Researcher: The target is the type IV pilus assembly protein PilZ from Pseudomonadota: MEPIKISFSLADRAALHNHYLPMVKGGGLFVPTKEALNFGDRVQVQVELLSEKQKAAVPGRVVWITPGGAIRSLAQGVGIQIIGEHQPRIQQYFEGLLGDNLLQAPPRACY

The starting binder is a nanobody: EVQLVESGGGLVQAGGSLRLSCVASGITVSDSQLAWYRQPPGNERDWVATILGSTTDYADSVKGRFTVSRDNAKNTLYLQMNSLEPEDTATYYCWDLFDRIWGQGTLVTVSS

Folding the sequences together gives this model.
């Protein structure tokens, strides 16, 4: 089954921190989307990091779904687990951008 | 030491074609996420195309005209550019996301 392609943009490293899911095995991302997705769906996420002026392609699998109207300030979307042959390099890339902030501070969301 | 060296740029008339090459050393191209970016004169660097494994993706402005590919035996990334327009005039850069290395760029000028 071919992966579903979705895209989203993050303004800076602080926004990346708010969307990066270090508790997910192999690293994860929360992806705001209204795409109709199911648990276990394979996705190809194109993440644009605006302050870095870079795009990263992230193969993933849906591991949870946040419906619209959630109490938290996060938009409707999905949590993905990073997967595939290059998963360790993708994880290292994101964690390198976040540095020690990943381990020392909570995400910068109100919730 | 990781290095990316672009070549194949030049002057071409609108409607023409050009193939850019990016030769890598210090890495294996199949082990990284590689991309092409371009910087039009007086503008910021824009994403053009990405390749990771067998998956490719393109900016809307180049879909159907540009094709990214790689030759693992030559450790080289390619960008085939067809139906070139004056708006494609830019310095084209090869980018290795995982090692965070840019090439020095190759200039493409498309004249009417």
């Amino acid at each position: 089954m071919e992966p579903i392609k979705i895209s989203f943009s993050l303004a800076d490293r602080a926004a990346l921190h708010n969307h990066y899911l270090p508790m997910v095995k192999g690293g994860g991302l929360f992806v705001p989307t209204k795409e109709a997705l199911n648990f276990g769906d394979r996705v190809q996420v194109q993440v644009e990091l605006l302050s870095e002026k870079q795009k990263a392609a992230v193969p993933g699998r849906v591991v949870w779904i946040t419906p619209g109207g959630a109490i938290r300030s996060l938009a409707q979307g999905v949590g993905i687990q990073i997967i595939g042959e290059h998963q360790p390099r993708i994880q290292q890339y994101f964690e390198g951008l976040l540095g020690d902030n990943l381990l020392q501070a909570p995400p910068r969301a109100c919730y | 030491e990781v290095q990316l060296v672009e070549s194949g740029g030049g002057l071409v008339q609108a409607g023409g074609s050009l193939r850019l090459s990016c030769v890598a050393s210090g890495i294996t191209v199949s082990d990284s996420q590689l991309a092409w970016y371009r910087q039009p004169p007086g503008n910021e660097r824009d994403w053009v195309a990405t390749i990771l494994g067998s998956t490719t993706d393109y900016a809307d402005s180049v879909k159907g005209r540009f094709t990214v590919s790689r030759d693992n035996a030559k450790n080289t990334l390619y960008l085939q550019m067809n139906s070139l327009e004056p708006e494609d005039t830019a310095t084209y850069y090869c980018w290795d996301l995982f090692d965070r290395i840019w090439g020095q760029g190759t200039l493409v000028t498309v004249s009417s």

Where does it sit?

Modeller: Along the target's K53 to P59 strand, reaching Q44 and Q46 on one side, and loop residue H86 and the helix bearing R89, I90 and Y93 on the other. Numbering is sequential, not an antibody scheme. All structures here are computed, and binding effects are predicted from them rather than measured.

Researcher: Binder D57, in CDR2, hydrogen-bonds to target Q46. Gain, loss or no change from D57M?

Modeller: No predicted change, so the parent sequence stays. Methionine lies against target Q44 and Q46, perhaps making up for the lost bond.

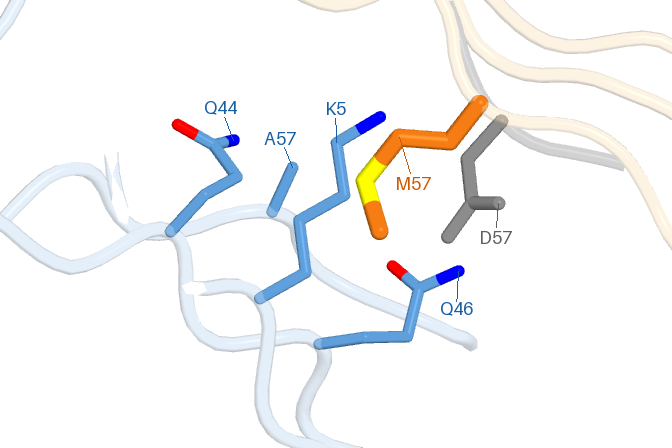
D57M near target K5, Q44, Q46 and A57, with the old side chain gray, the new one orange and target residues blue. In every panel, a dashed line is a polar contact in that particular model; the description keeps to bonds found in a majority of the models.

Researcher: In CDR3, F98 contacts target H86, R89 and I90, while R100 meets target Y93 and L97, near the like-charged R13. Can I order F98D+R100Y without worrying about losing binding?

Modeller: No, predicted binding drops sharply, and no reliable pose emerges. Putting a charge beside target I90 may be costly, but the two effects cannot be separated.

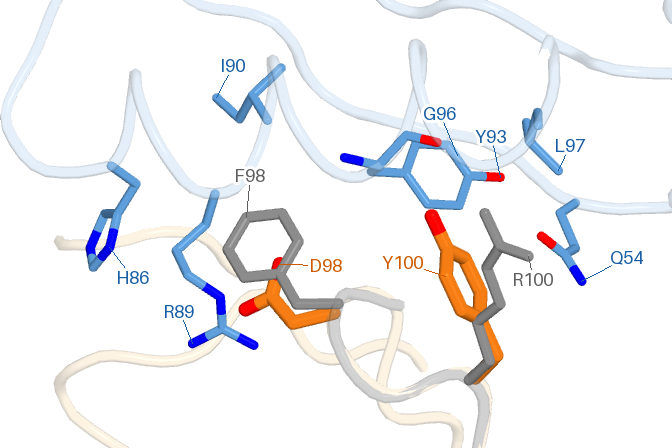
F98D+R100Y laid onto the parent's pose, with target H86, R89, I90, Y93 and L97.

Researcher: T55 in CDR2 touches target Q44. Does T55I make this a weaker binder?

Modeller: No, a stronger one in the prediction, and it joins the parent sequence. Isoleucine keeps that contact and reaches target P59, whose nonpolar ring probably suits it. Binder D57 also settles against target Q46.

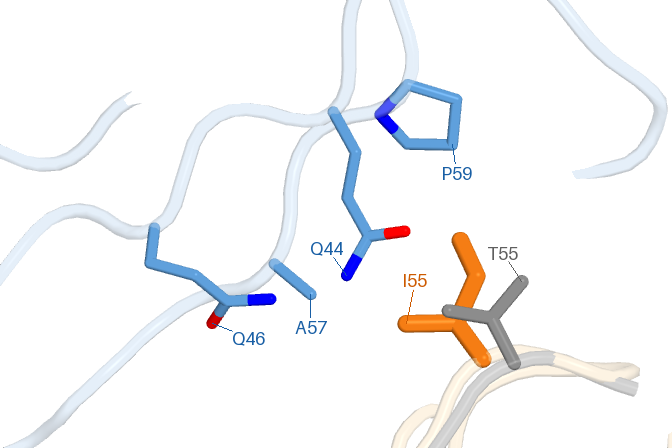
T55I with target Q44, Q46, A57 and P59.

Researcher: In CDR3, L97 contacts target Q54, A56 and Y93, and D99 forms a salt bridge with target R89. Is L97F+D99N better, worse or a tie?

Modeller: Predicted to be much worse, with no dependable placement. Crowding by the ring, loss of the charge pair, or both could be responsible.

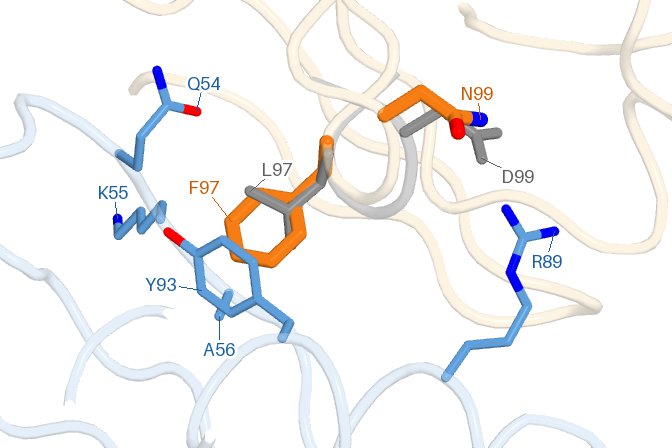
L97F+D99N with target Q54, A56, R89 and Y93.

Researcher: How should L97W, replacing that same leucine alone, rank against the parent sequence?

Modeller: Far below it in predicted binding. Its contacts are uncertain, but tryptophan may be too large for the space between the target's strand and helix.

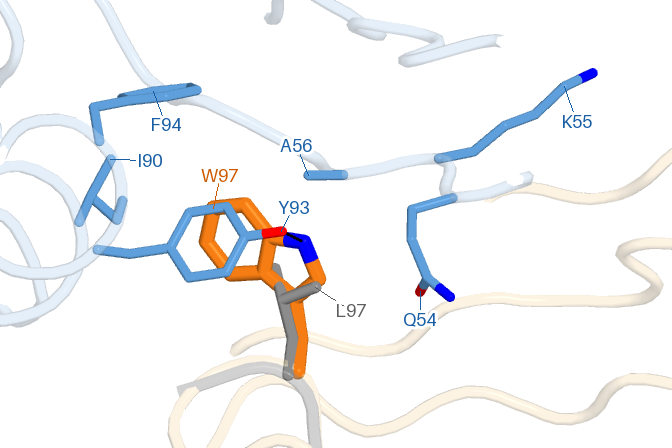
L97W with target Q54, A56, I90 and Y93.

Researcher: Binder R100 now only grazes target Y93 and L97. Gain, loss or no change from R100I?

Modeller: A large predicted loss, without a trustworthy pose. Such light contacts don't explain it.

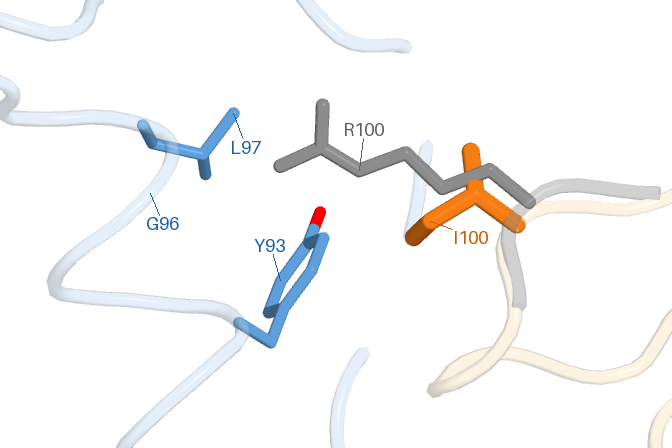
R100I with target Y93, G96 and L97.

Researcher: Binder I55 rests on target Q44 and P59. Can I order I55L without losing binding?

Modeller: Yes, binding is expected to hold steady, though the parent sequence keeps isoleucine. Leucine reaches the same residues, suggesting that either nonpolar shape fits.

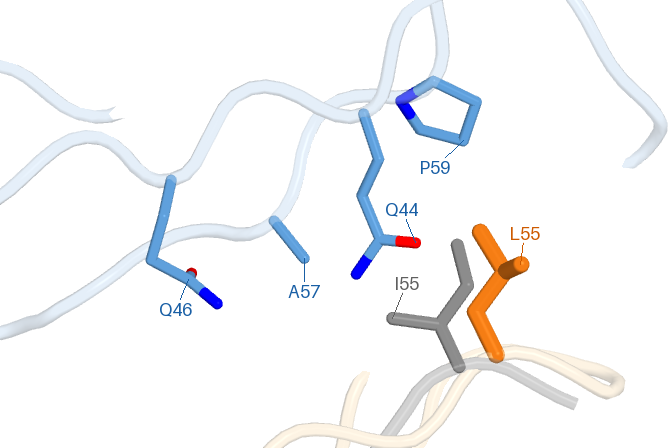
I55L with target Q44 and P59.

Researcher: W95 in CDR3 leans on target Q54. Does W95Q weaken binding?

Modeller: No, it strengthens predicted binding and is carried forward. Glutamine hardly reaches target Q54, but binder F98 gains contact with target Y93. Removing the bulky ring may let CDR3 settle against the helix.

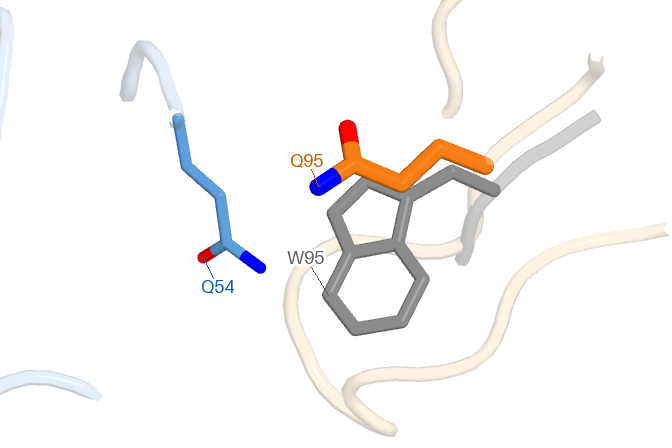
W95Q with target Q54.

Researcher: Binder F98 now sits against target R89, I90 and Y93. Tag F98I as better, worse or a tie.

Modeller: Worse by a wide computed margin, with no convincing pose. Isoleucine is also hydrophobic, so this patch probably needs the ring's reach and flat face.

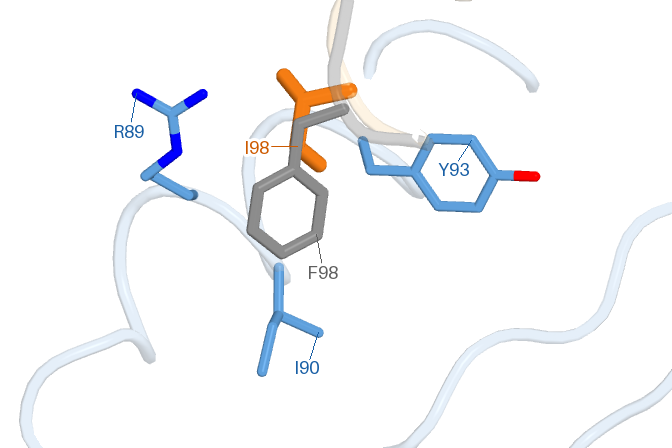
F98I with target R89, I90 and Y93.

Researcher: Q33 in CDR1 touches target A56 and A57, hydrogen-bonding to the latter's backbone. Binder D57 now has a salt bridge to target K5 and a hydrogen bond to Q46. Where does Q33M+D57M rank?

Modeller: Above the parent sequence in predicted binding, so both are kept. M33 contacts target A56, and M57 spans target Q46, K55 and A57. Binder Y37 and T50 gain hydrogen bonds to the backbone of target K53 and K55 respectively, and binder E44 pairs with K53. In exchange, binder S30, L52 and L97 lose their respective contacts with target H86, P59 and Y93.

The flexible methionines may seat the binder better along the strand. D57M alone tied in an earlier background, but Q33M is never isolated, so the credit stays with the pair.

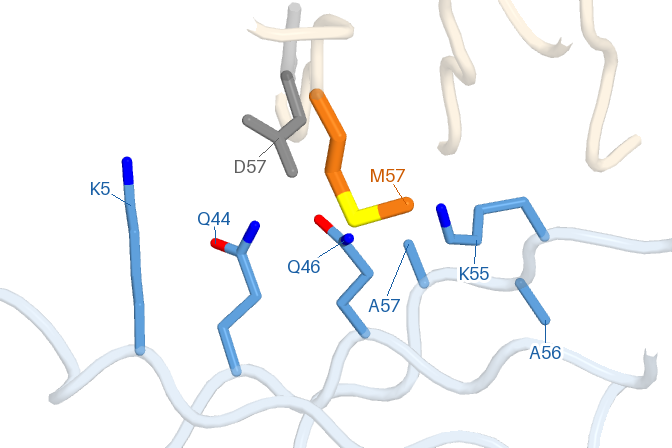
D57M with target K5, Q46, K55 and A57.

Researcher: L52 in CDR2 contacts target H86 and I90, and binder M57 covers target Q46, K55 and A57. Gain, loss or no change from L52T+M57V?

Modeller: A heavy predicted loss. T52 still touches target H86 and hydrogen-bonds to the A57 backbone but leaves I90, while V57 loses target K55. Binder S30 regains target H86 and binder M33 reaches target I90, apparently too little to offset the shorter side chains.

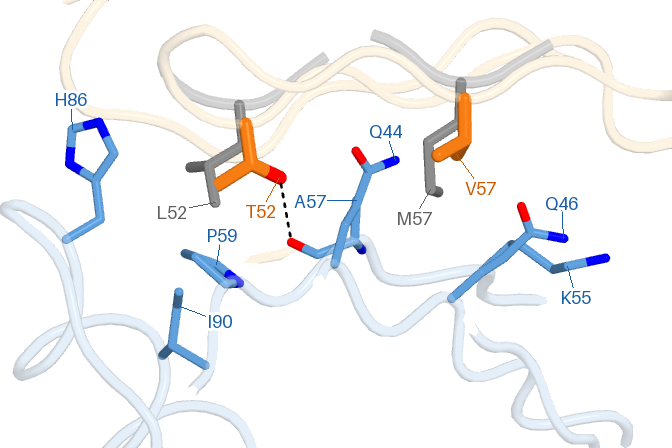
L52T+M57V with target Q46, K55, A57, H86 and I90.

Researcher: Can I safely order L52S, changing only the leucine against target H86 and I90?

Modeller: No, binding is predicted to fall steeply. Serine hydrogen-bonds to target H86 but misses I90. Binder S30, M33 and L97 gain contacts around the helix, while binder Y37, E44 and T50 lose bonds to target K53 and K55. Leucine's bulk may keep the binder aligned with the strand.

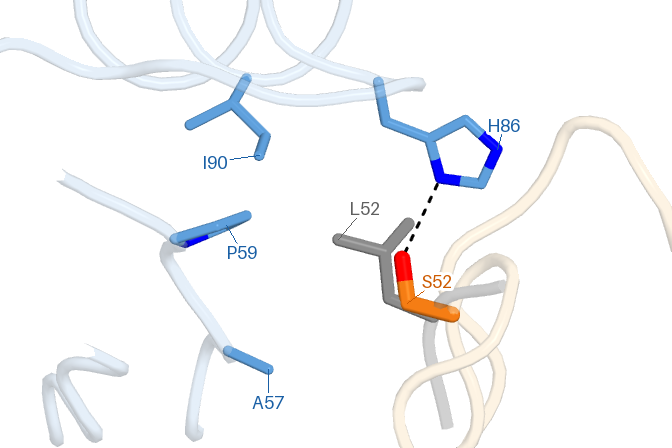
L52S with target A57, P59, H86 and I90.

Researcher: T50 in CDR2 hydrogen-bonds to the backbone of target K55. Does T50V make a weaker binder?

Modeller: Yes, much weaker as modelled. Valine touches target A57, and binder M57 and L97 pick up target Q44 and Y93. However, binder E44 and Q95 lose bonds to target K53, and M57 leaves target K55. Valine is about threonine's size, so the missing hydroxyl is the likely cause.

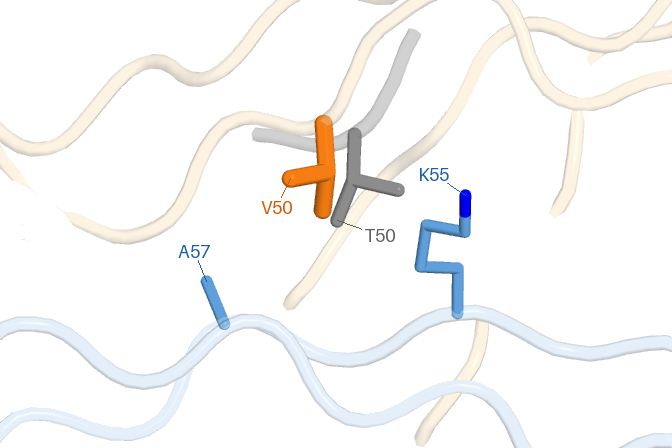
T50V with target K55 and A57.

Researcher: Binder M57 lies across target Q46, K55 and A57, and binder L97 across target Q54, K55 and A56. Is M57T+L97Q better, worse or a tie?

Modeller: Far worse, by prediction. T57 hydrogen-bonds to target Q46, while Q97 touches target Q54 and bonds to the K55 backbone. The new bonds apparently fail to repay the lost packing, though neither substitution can be singled out.

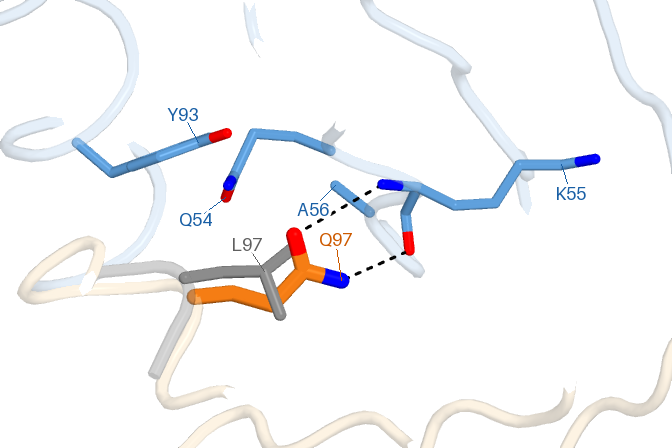
L97Q with target Q54, K55, A56 and Y93.

Researcher: Binder M33 rests on target A56. How does M33F rank against the parent sequence?

Modeller: Far below it in the predictions, with no reliable placement. A rigid ring may not fit where glutamine or methionine can bend.

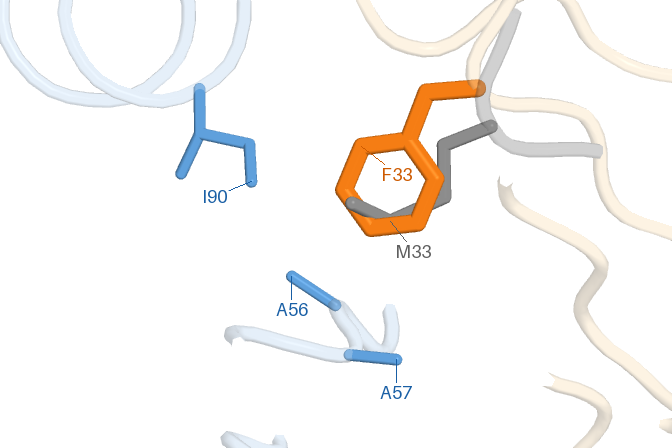
M33F with target A56, A57 and I90.

Researcher: D31 in CDR1 hydrogen-bonds through its backbone to target R89. Gain, loss or no change from D31N?

Modeller: No change is predicted, and D31 stays. Asparagine keeps the bond, presumably because it does not depend on the side chain.

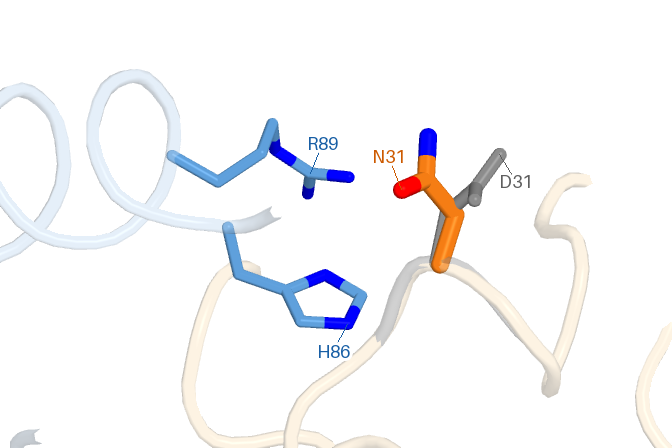
D31N with target H86 and R89.

Researcher: Which design is best overall?

Modeller: Q33M+T55I+D57M+W95Q, which has a confidently modelled interface and far better predicted binding than the start: EVQLVESGGGLVQAGGSLRLSCVASGITVSDSMLAWYRQPPGNERDWVATILGSITMYADSVKGRFTVSRDNAKNTLYLQMNSLEPEDTATYYCQDLFDRIWGQGTLVTVSS

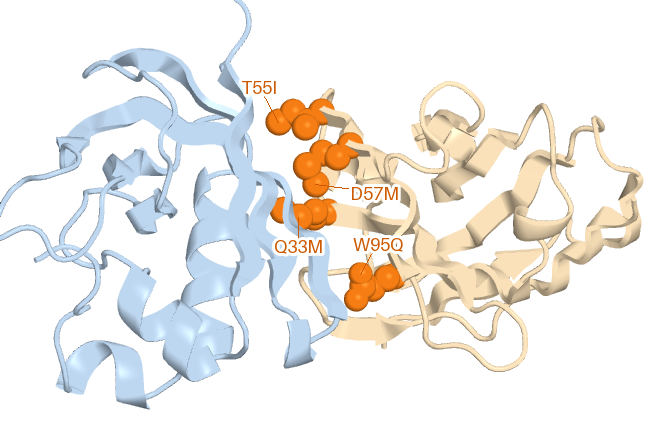
The final complex, with the target pale blue, the binder pale orange and side chains that differ from the start as orange spheres.

Researcher: What does this target want from a binder?

Modeller: The predictions favor hydrogen bonds to the backbone of target K53 and K55, supplied by binder Y37, T50 and Q95, with acidic E44 pairing with that K53. Around these they favor well-fitted nonpolar binder side chains: methionines at 33 and 57 together, leucines at 52 and 97, isoleucine or leucine at 55 against target P59, and phenylalanine at 98 against the helix. Binder position 31 accepts aspartate or asparagine, and R100 is best kept, although its role is unclear.

They argue against large rings at binder positions 33, 95 and 97, removing the T50 hydroxyl or the F98 ring, and trading packing for small polar side chains, especially at 52, even when a new hydrogen bond results.